# Editing an antibody Fv against a Kaistia LexA-type protein

The target is a LexA repressor DNA-binding domain-containing protein from Kaistia.

Target sequence: MMHRCPCCQHEFADPEPPVGLTRVQARVLRVIKDLIAKRGFSPSYAEICAAAGMPSRSSINRVVCALHERGFINFHPGRARSISIVQQRAAA

Starting Fv, numbered sequentially along each chain: VH: QVQLQQSGAELVKPGASVKLSCKASGYTFTDQSMQWVKQRPGQGLEWIGEILPFYGLINYNQKFKGKATLTVDTSSSTAYMQLSSLTSEDSAVYYCANITPNSAYWGQGTTLTVSS VL: DVVMTQTPLSLPVSLGDQASISCRSSQSLLNYDGNTYLHWYLQKPGQSPKLLIYKVSNRASGVPDRFSGSGSGTDFTLKISRVEAEDLGVYFCSQSGGLPMTFGGGTKLEIK

Computed backbone of the complex, before any changes:
């Protein structure tokens, strides 16, 4: 079952389990986590692009939207440095 | 044990440039940001910028763009800050610091005096 | 930039007194990740700043339990329950959750 991300028009499965990331999605998520852990604030898209070796900002936009739609991150469109990691909830 | 060893005091003329150094030990140099902070006598602390060597990322406080240039030499675990077009307003103590969300280690400071 | 405002500017005390220092920020310091990146430093004369408290209320390694931090949003407090001679110096609050990192103007803790 395919869905299209409303902010970048990428398609993704619904619902996606936590371990179903593509190689690129996993790399970008790891970079975002590492930069937040090292510095205590969200990376900019330019920083993610440089750190993850991505070819363009449109590629970053698509991956960020995919990670958001799959429940790994939150962000505020149009606001710089607004990415945060969604915390996993323990089963009750 | 994290240690940051800064270069010695500098006395320079207005209009010159100076390059301050900060040698790091006790952690993996490339894994953490190196940050620079200015303290003028009797005044608070001003963040100049940061460099994260692993990713080659640099961020400047807009106030110091064009004044400060941050570089590193990863082979010697040494960070550098060049200050250009010096004026008396640049006279201060300059710190390098390794600041993470849970810790902070500061160098001993380098006193820069700009005098004619 | 986030403006950090400390009060008082100078805090004269007798040894053994309780001391309380206020820090206010121009905007909420609650980060998108749920942490509040508000920290406290002590700078003794002729020394570099030393971290006392990170993320509002966590004592850094080796910091005595007479130091405590509290607060949320835009209002934060550092308390020293029984001031000792080694506590004298200038206290700074800081925020590290956004760029540029910014510092309060400092509070000088000194003997009456």

All structures and binding effects here are computed predictions, not measurements.

## 1. Heavy-chain S33L/Y55F

Heavy-chain S33 only grazes target R39, while heavy-chain Y55 hydrogen-bonds to target D34 and rests against D34, L35 and A51. Would S33L/Y55F bind better or worse than the starting sequence?

Prediction: Far worse. No reliable binding pose emerges, so the start remains the parent sequence. Losing the tyrosine hydroxyl may matter, as may crowding from leucine, but the two effects cannot be separated.

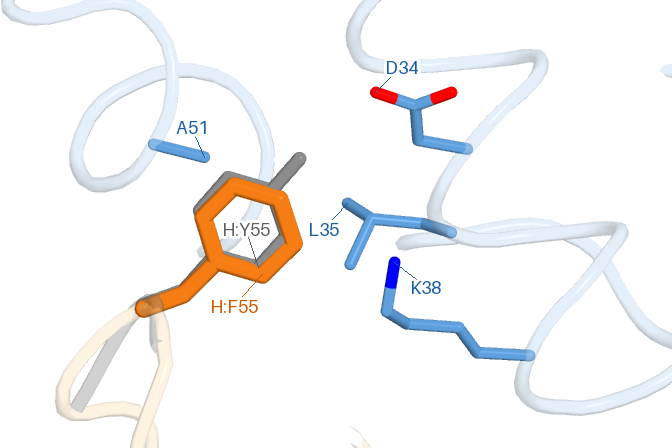
Heavy-chain Y55F, with the old side chain gray, the new one orange, and target D34, L35, K38 and A51 blue. Only one of the repeated predictions is pictured each time, with dashes for its possible hydrogen bonds; some don't hold up in repeat predictions, and the text doesn't count them.

## 2. Heavy-chain D31R/light-chain Y32F

Heavy-chain D31 brushes target K38. Light-chain Y32 lies against target H76 and S82 and makes a backbone hydrogen bond to S84. Does D31R/Y32F leave binding intact?

Prediction: No, it impairs binding. Arginine presses against target K38, so repulsion between positive charges is a plausible cost. Phenylalanine keeps the packing, but the bond to target S84 disappears.

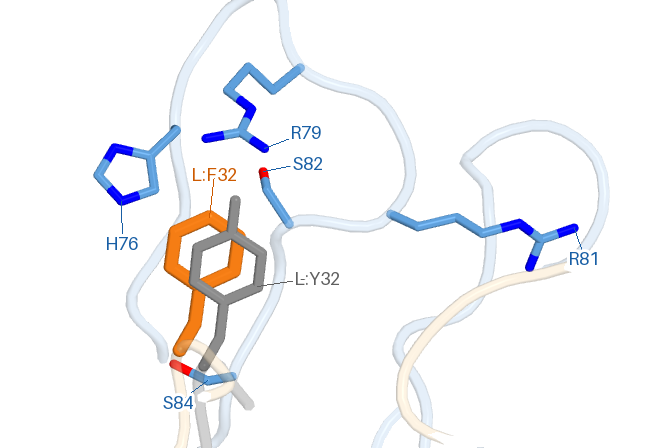
Light-chain Y32F near target H76, S82 and S84.

## 3. Heavy-chain L57F/light-chain D33E

Heavy-chain L57 sits against target L35 and E47, and light-chain D33 just reaches target S84. Is it fair to say that L57F/D33E outperforms the parent sequence?

Prediction: No, they are on par, and neither edit is kept. Phenylalanine adds contact with target A50, and glutamate reaches target I85. Losses elsewhere, including packing against target K38 and D34, may offset these gains.

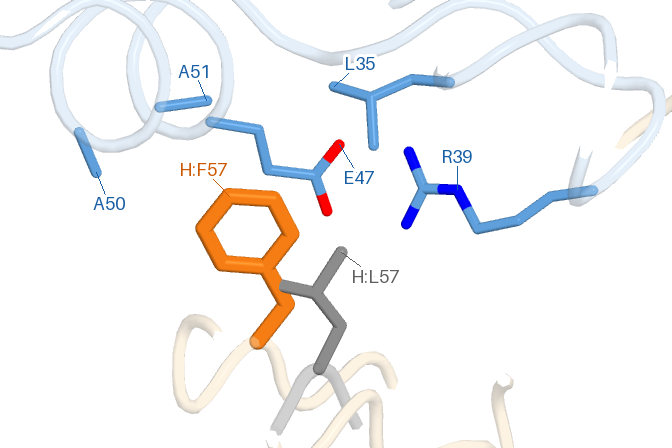
Heavy-chain L57F near target L35, E47 and A50.

## 4. Heavy-chain L57R/I99D

Heavy-chain L57 contacts target L35 and E47, while heavy-chain I99, in CDR-H3, skims target K38. Does binding get worse or better with L57R/I99D?

Prediction: Much worse, most likely, with no dependable pose. Each new charge has an opposite charge nearby on the target, but replacing two hydrophobic side chains may cost more than any pairing returns.

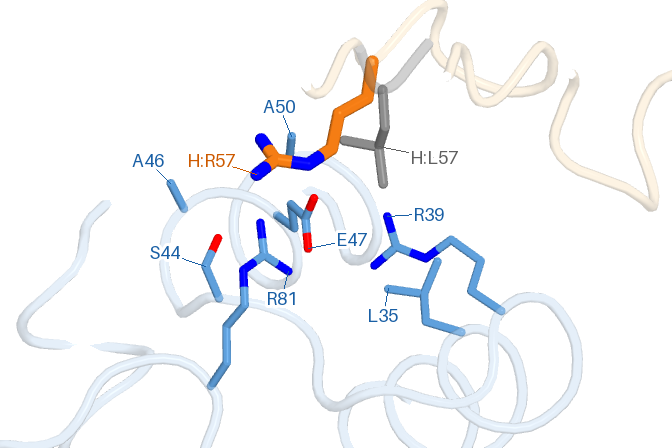
Heavy-chain L57R, laid onto the earlier pose, with target L35, R39 and E47.

## 5. Heavy-chain E50Q/Y55V

In CDR-H2, E50 forms a salt bridge with target R39, and Y55 engages target D34, L35 and A51. What is the verdict on E50Q/Y55V?

Prediction: Strongly detrimental. The Fv cannot be placed on the target with confidence. Glutamine lacks the charge for the salt bridge, and valine lacks tyrosine's ring and hydroxyl. Either loss could be responsible.

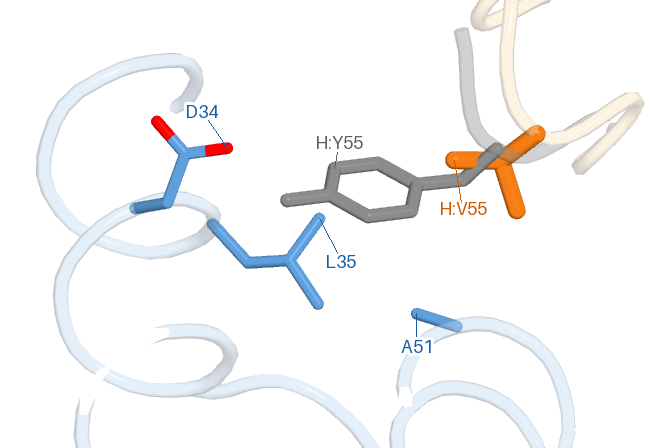
Heavy-chain Y55V, laid onto the earlier pose, with target D34, L35 and A51.

## 6. Heavy-chain Q32N/light-chain S96I

Heavy-chain Q32 has no consistent target contact. Light-chain S96, in CDR-L3, lightly touches target R39, G40 and F41. Would Q32N/S96I bind better or worse than the parent sequence?

Prediction: Better, and both edits join the parent sequence. Their own contacts do not explain it, since asparagine gains none and isoleucine only grazes the target. Elsewhere, light-chain Y37 gains a hydrogen bond to the target G40 backbone while heavy-chain N59 loses one to target R81, suggesting an indirect adjustment of the fit.

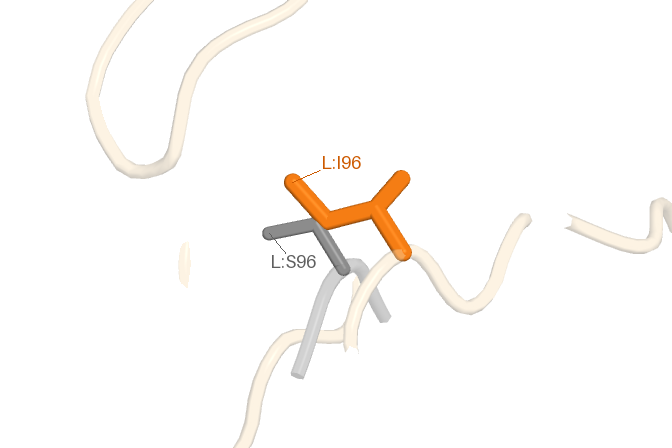
Light-chain S96I, with no target residue close enough to draw.

## 7. Heavy-chain Y55K/light-chain Y32R

Heavy-chain Y55 hydrogen-bonds to target D34 and also touches L35, K38 and A51. Light-chain Y32 now rests on target H76, R81 and S82. Does binding survive Y55K/Y32R?

Prediction: No, it is severely impaired, and no credible pose remains. Two aromatic rings give way to positive charges near target K38 and R81, so lost packing and repulsion may both contribute.

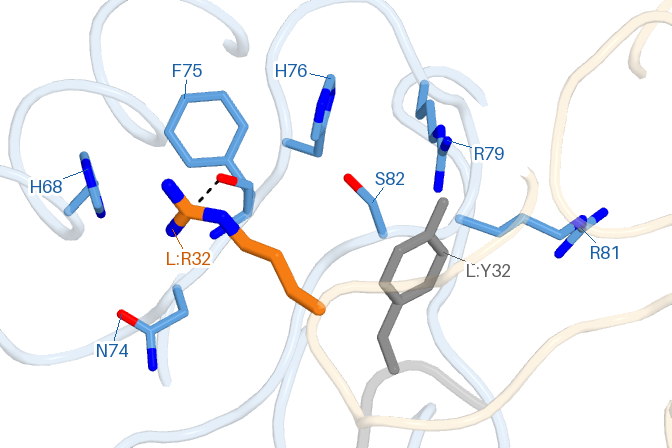
Light-chain Y32R near target H76, R79, R81 and S82.

## 8. Heavy-chain F54K/light-chain L99F

Heavy-chain F54 makes only glancing contact with target D34 and K38, and light-chain L99 leans on target F41. Can we say that F54K/L99F outperforms the parent sequence?

Prediction: Yes, it does, and both edits are carried forward. Lysine forms a salt bridge with target D34, despite the nearby positive K38. Phenylalanine contacts target F41 and R81, and heavy-chain W47 now meets target F41 too. A ring suits both an aromatic neighbour and arginine's flat charged group, so either edit could supply the gain.

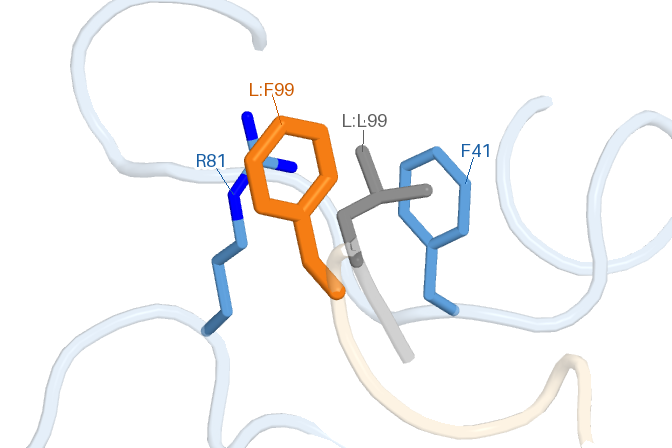
Light-chain L99F with target F41 and R81, the old binder laid onto the new pose.

## 9. Light-chain I96V/F99L

Light-chain I96 now shares a backbone hydrogen bond with target F41, and light-chain F99 spans target F41 and R81. Does binding get worse or better with I96V/F99L?

Prediction: Worse, most likely. The backbone bond is absent with valine, and leucine touches target F41 but not R81. Heavy-chain W47 also loses its contact, so the smaller side chains appear to loosen the enclosure around target F41.

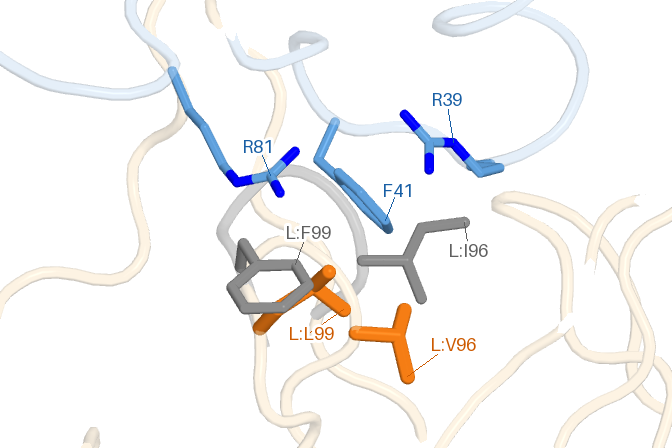
Light-chain I96V/F99L with target R39, F41 and R81.

## 10. Light-chain D33L/F99L

Light-chain D33 skirts target S84, I85 and Q87, while light-chain F99 contacts target F41 and R81. What is the verdict on D33L/F99L?

Prediction: Detrimental. Light-chain L33 gains packing against target I36 and S84, but light-chain L99 again falls short of target R81. Two losing designs now share F99L, which points toward that edit without isolating it.

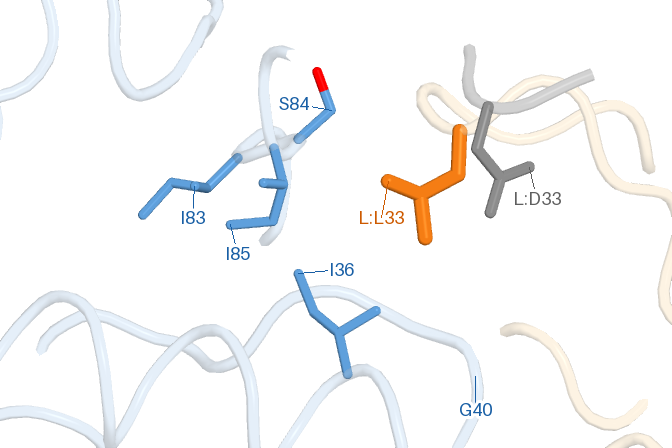
Light-chain D33L with target I36, S84 and I85, the old binder laid onto the new pose.

## 11. Light-chain D33N/F99G

The same light-chain positions change here: D33, at the fringe of target S84, and F99, against target F41 and R81. Would D33N/F99G bind better or worse than the parent sequence?

Prediction: Worse. The pose shifts, and asparagine hydrogen-bonds to the target G40 backbone. Glycine loses target F41 and scarcely reaches R81, and the new bond apparently cannot make up for the missing ring.

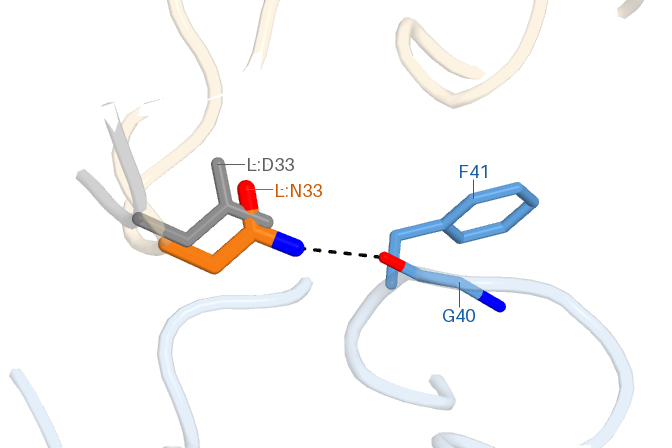
Light-chain D33N with target G40 and F41, the old binder laid onto the new pose.

## 12. Heavy-chain L52F/light-chain M101P

Heavy-chain L52 now only brushes target L35 and R39. Light-chain M101 lies against target R39 and F41. Does L52F/M101P leave binding intact?

Prediction: Yes, and it improves it, making this the parent sequence. Phenylalanine settles against target L35, K38 and R39, plausibly filling space along the helix, where lysine and arginine offer hydrocarbon stems. Proline keeps contact with target F41 and may stiffen CDR-L3. Their separate contributions are unknown.

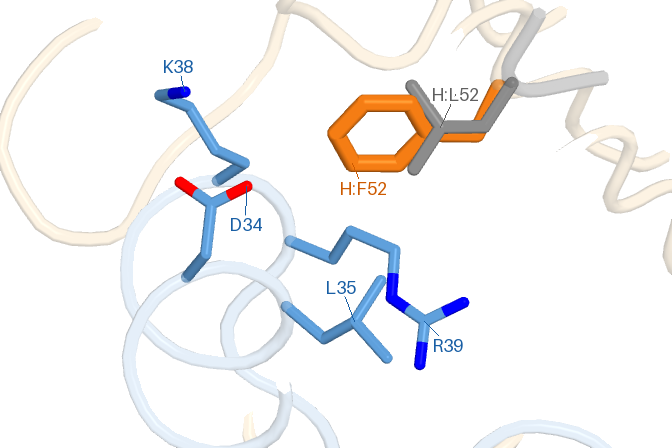
Heavy-chain L52F with target D34, L35, K38 and R39.

## 13. Light-chain F99G/P101M

Light-chain F99 and P101 both touch target F41, and the former also reaches target R81. Is it true that F99G/P101M outperforms the parent sequence?

Prediction: No, it underperforms by a wide margin. Neither new residue holds a steady contact, and heavy-chain W47 and E50 lose target F41 as well. Methionine contacts the target in an earlier parent sequence, so the likelier problem is the missing ring or the combination.

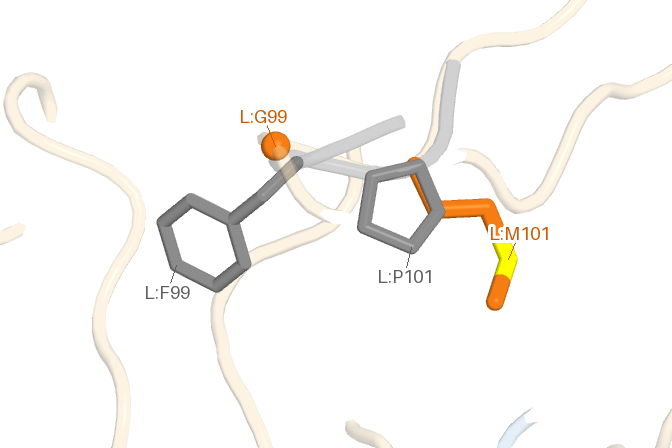
Light-chain F99G/P101M, the old binder laid onto the new pose, with no target residue close enough to draw.

## 14. Light-chain I96L/F99Y

Light-chain I96 touches target G40 and bonds backbone to backbone with F41. Light-chain F99 rests on target F41 and R81. Does I96L/F99Y make binding worse or better?

Prediction: Most likely neither, and the parent sequence stays. Leucine preserves the backbone bond, though not the packing against target G40, and tyrosine keeps the ring's contacts. Either ring seems to serve here.

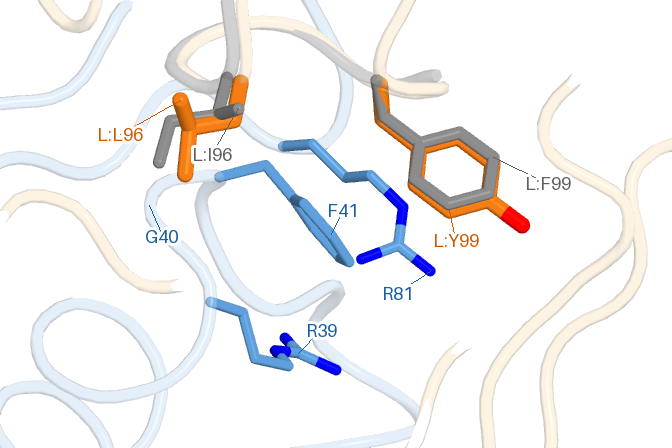
Light-chain I96L/F99Y with target R39, G40, F41 and R81.

## 15. Heavy-chain N59K/P101L

Heavy-chain N59 hydrogen-bonds to target E47 and R81, and heavy-chain P101 sits against target G40. What is the verdict on N59K/P101L?

Prediction: Detrimental. Leucine adds contacts with target I36 and A37, including a backbone hydrogen bond. Lysine, however, loses asparagine's bonds and brings a positive charge near target R81. That, along with heavy-chain S33 and F52 losing target R39, may outweigh the additions.

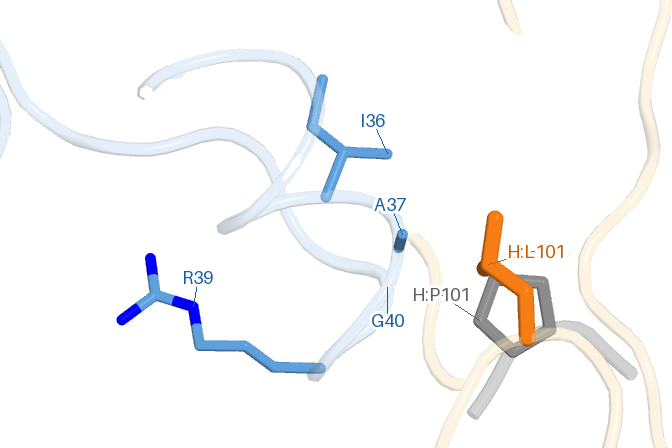
Heavy-chain P101L with target I36, A37, R39 and G40.

## 16. Light-chain Y32S/G98F

Light-chain Y32 now lies against target N74 and H76, while light-chain G98 hardly touches target F41. Would Y32S/G98F bind better or worse than the parent sequence?

Prediction: About the same, and the edits are not kept. Serine trades the ring's packing for a hydrogen bond to target S84, perhaps an even exchange. Phenylalanine, for all its size, only grazes target F41.

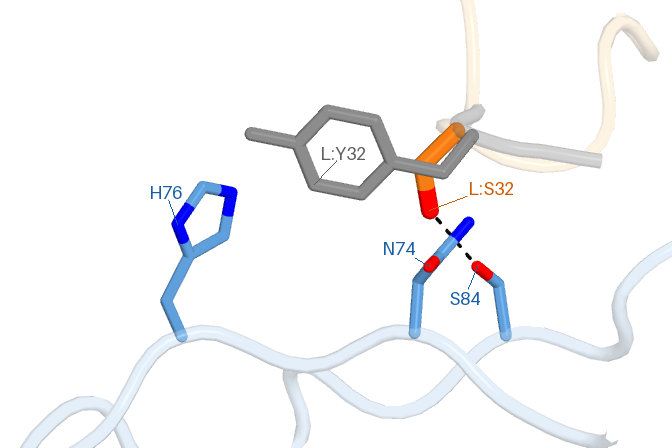
Light-chain Y32S with target N74, H76 and S84.

## What this target wants

Design 12 is the best overall and is predicted to bind far better than the start. It carries heavy-chain Q32N/L52F/F54K and light-chain S96I/L99F/M101P.

Final sequence: VH: QVQLQQSGAELVKPGASVKLSCKASGYTFTDNSMQWVKQRPGQGLEWIGEIFPKYGLINYNQKFKGKATLTVDTSSSTAYMQLSSLTSEDSAVYYCANITPNSAYWGQGTTLTVSS VL: DVVMTQTPLSLPVSLGDQASISCRSSQSLLNYDGNTYLHWYLQKPGQSPKLLIYKVSNRASGVPDRFSGSGSGTDFTLKISRVEAEDLGVYFCSQIGGFPPTFGGGTKLEIK

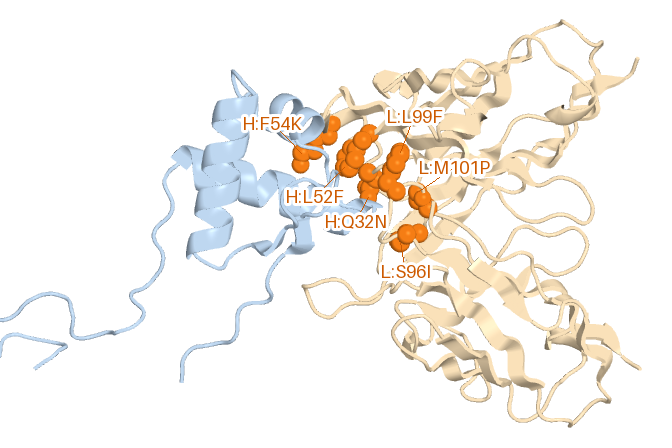
The final complex, with the target pale blue, the binder pale orange and side chains that differ from the start as orange spheres.

Because the edits come in pairs, preferences at single positions are inferences. The predictions favor enclosing target F41 with an aromatic ring at light-chain 99 that also reaches target R81, supported by isoleucine or leucine at light-chain 96, light-chain P101 and heavy-chain W47.

Along the target helix from D34 to R39, they favor rings and complementary charges: heavy-chain F52 for packing, Y55 for packing and a hydrogen bond, K54 opposite target D34, and E50 opposite target R39. Neutral, polar heavy-chain N59 suits the oppositely charged target E47 and R81. Light-chain 32 and heavy-chain 57 appear to allow some variation.

The predictions argue against shrinking light-chain 99, replacing heavy-chain Y55, charging heavy-chain 57 and 99 together, or adding positive charge near target K38 or R81 without a salt bridge to compensate.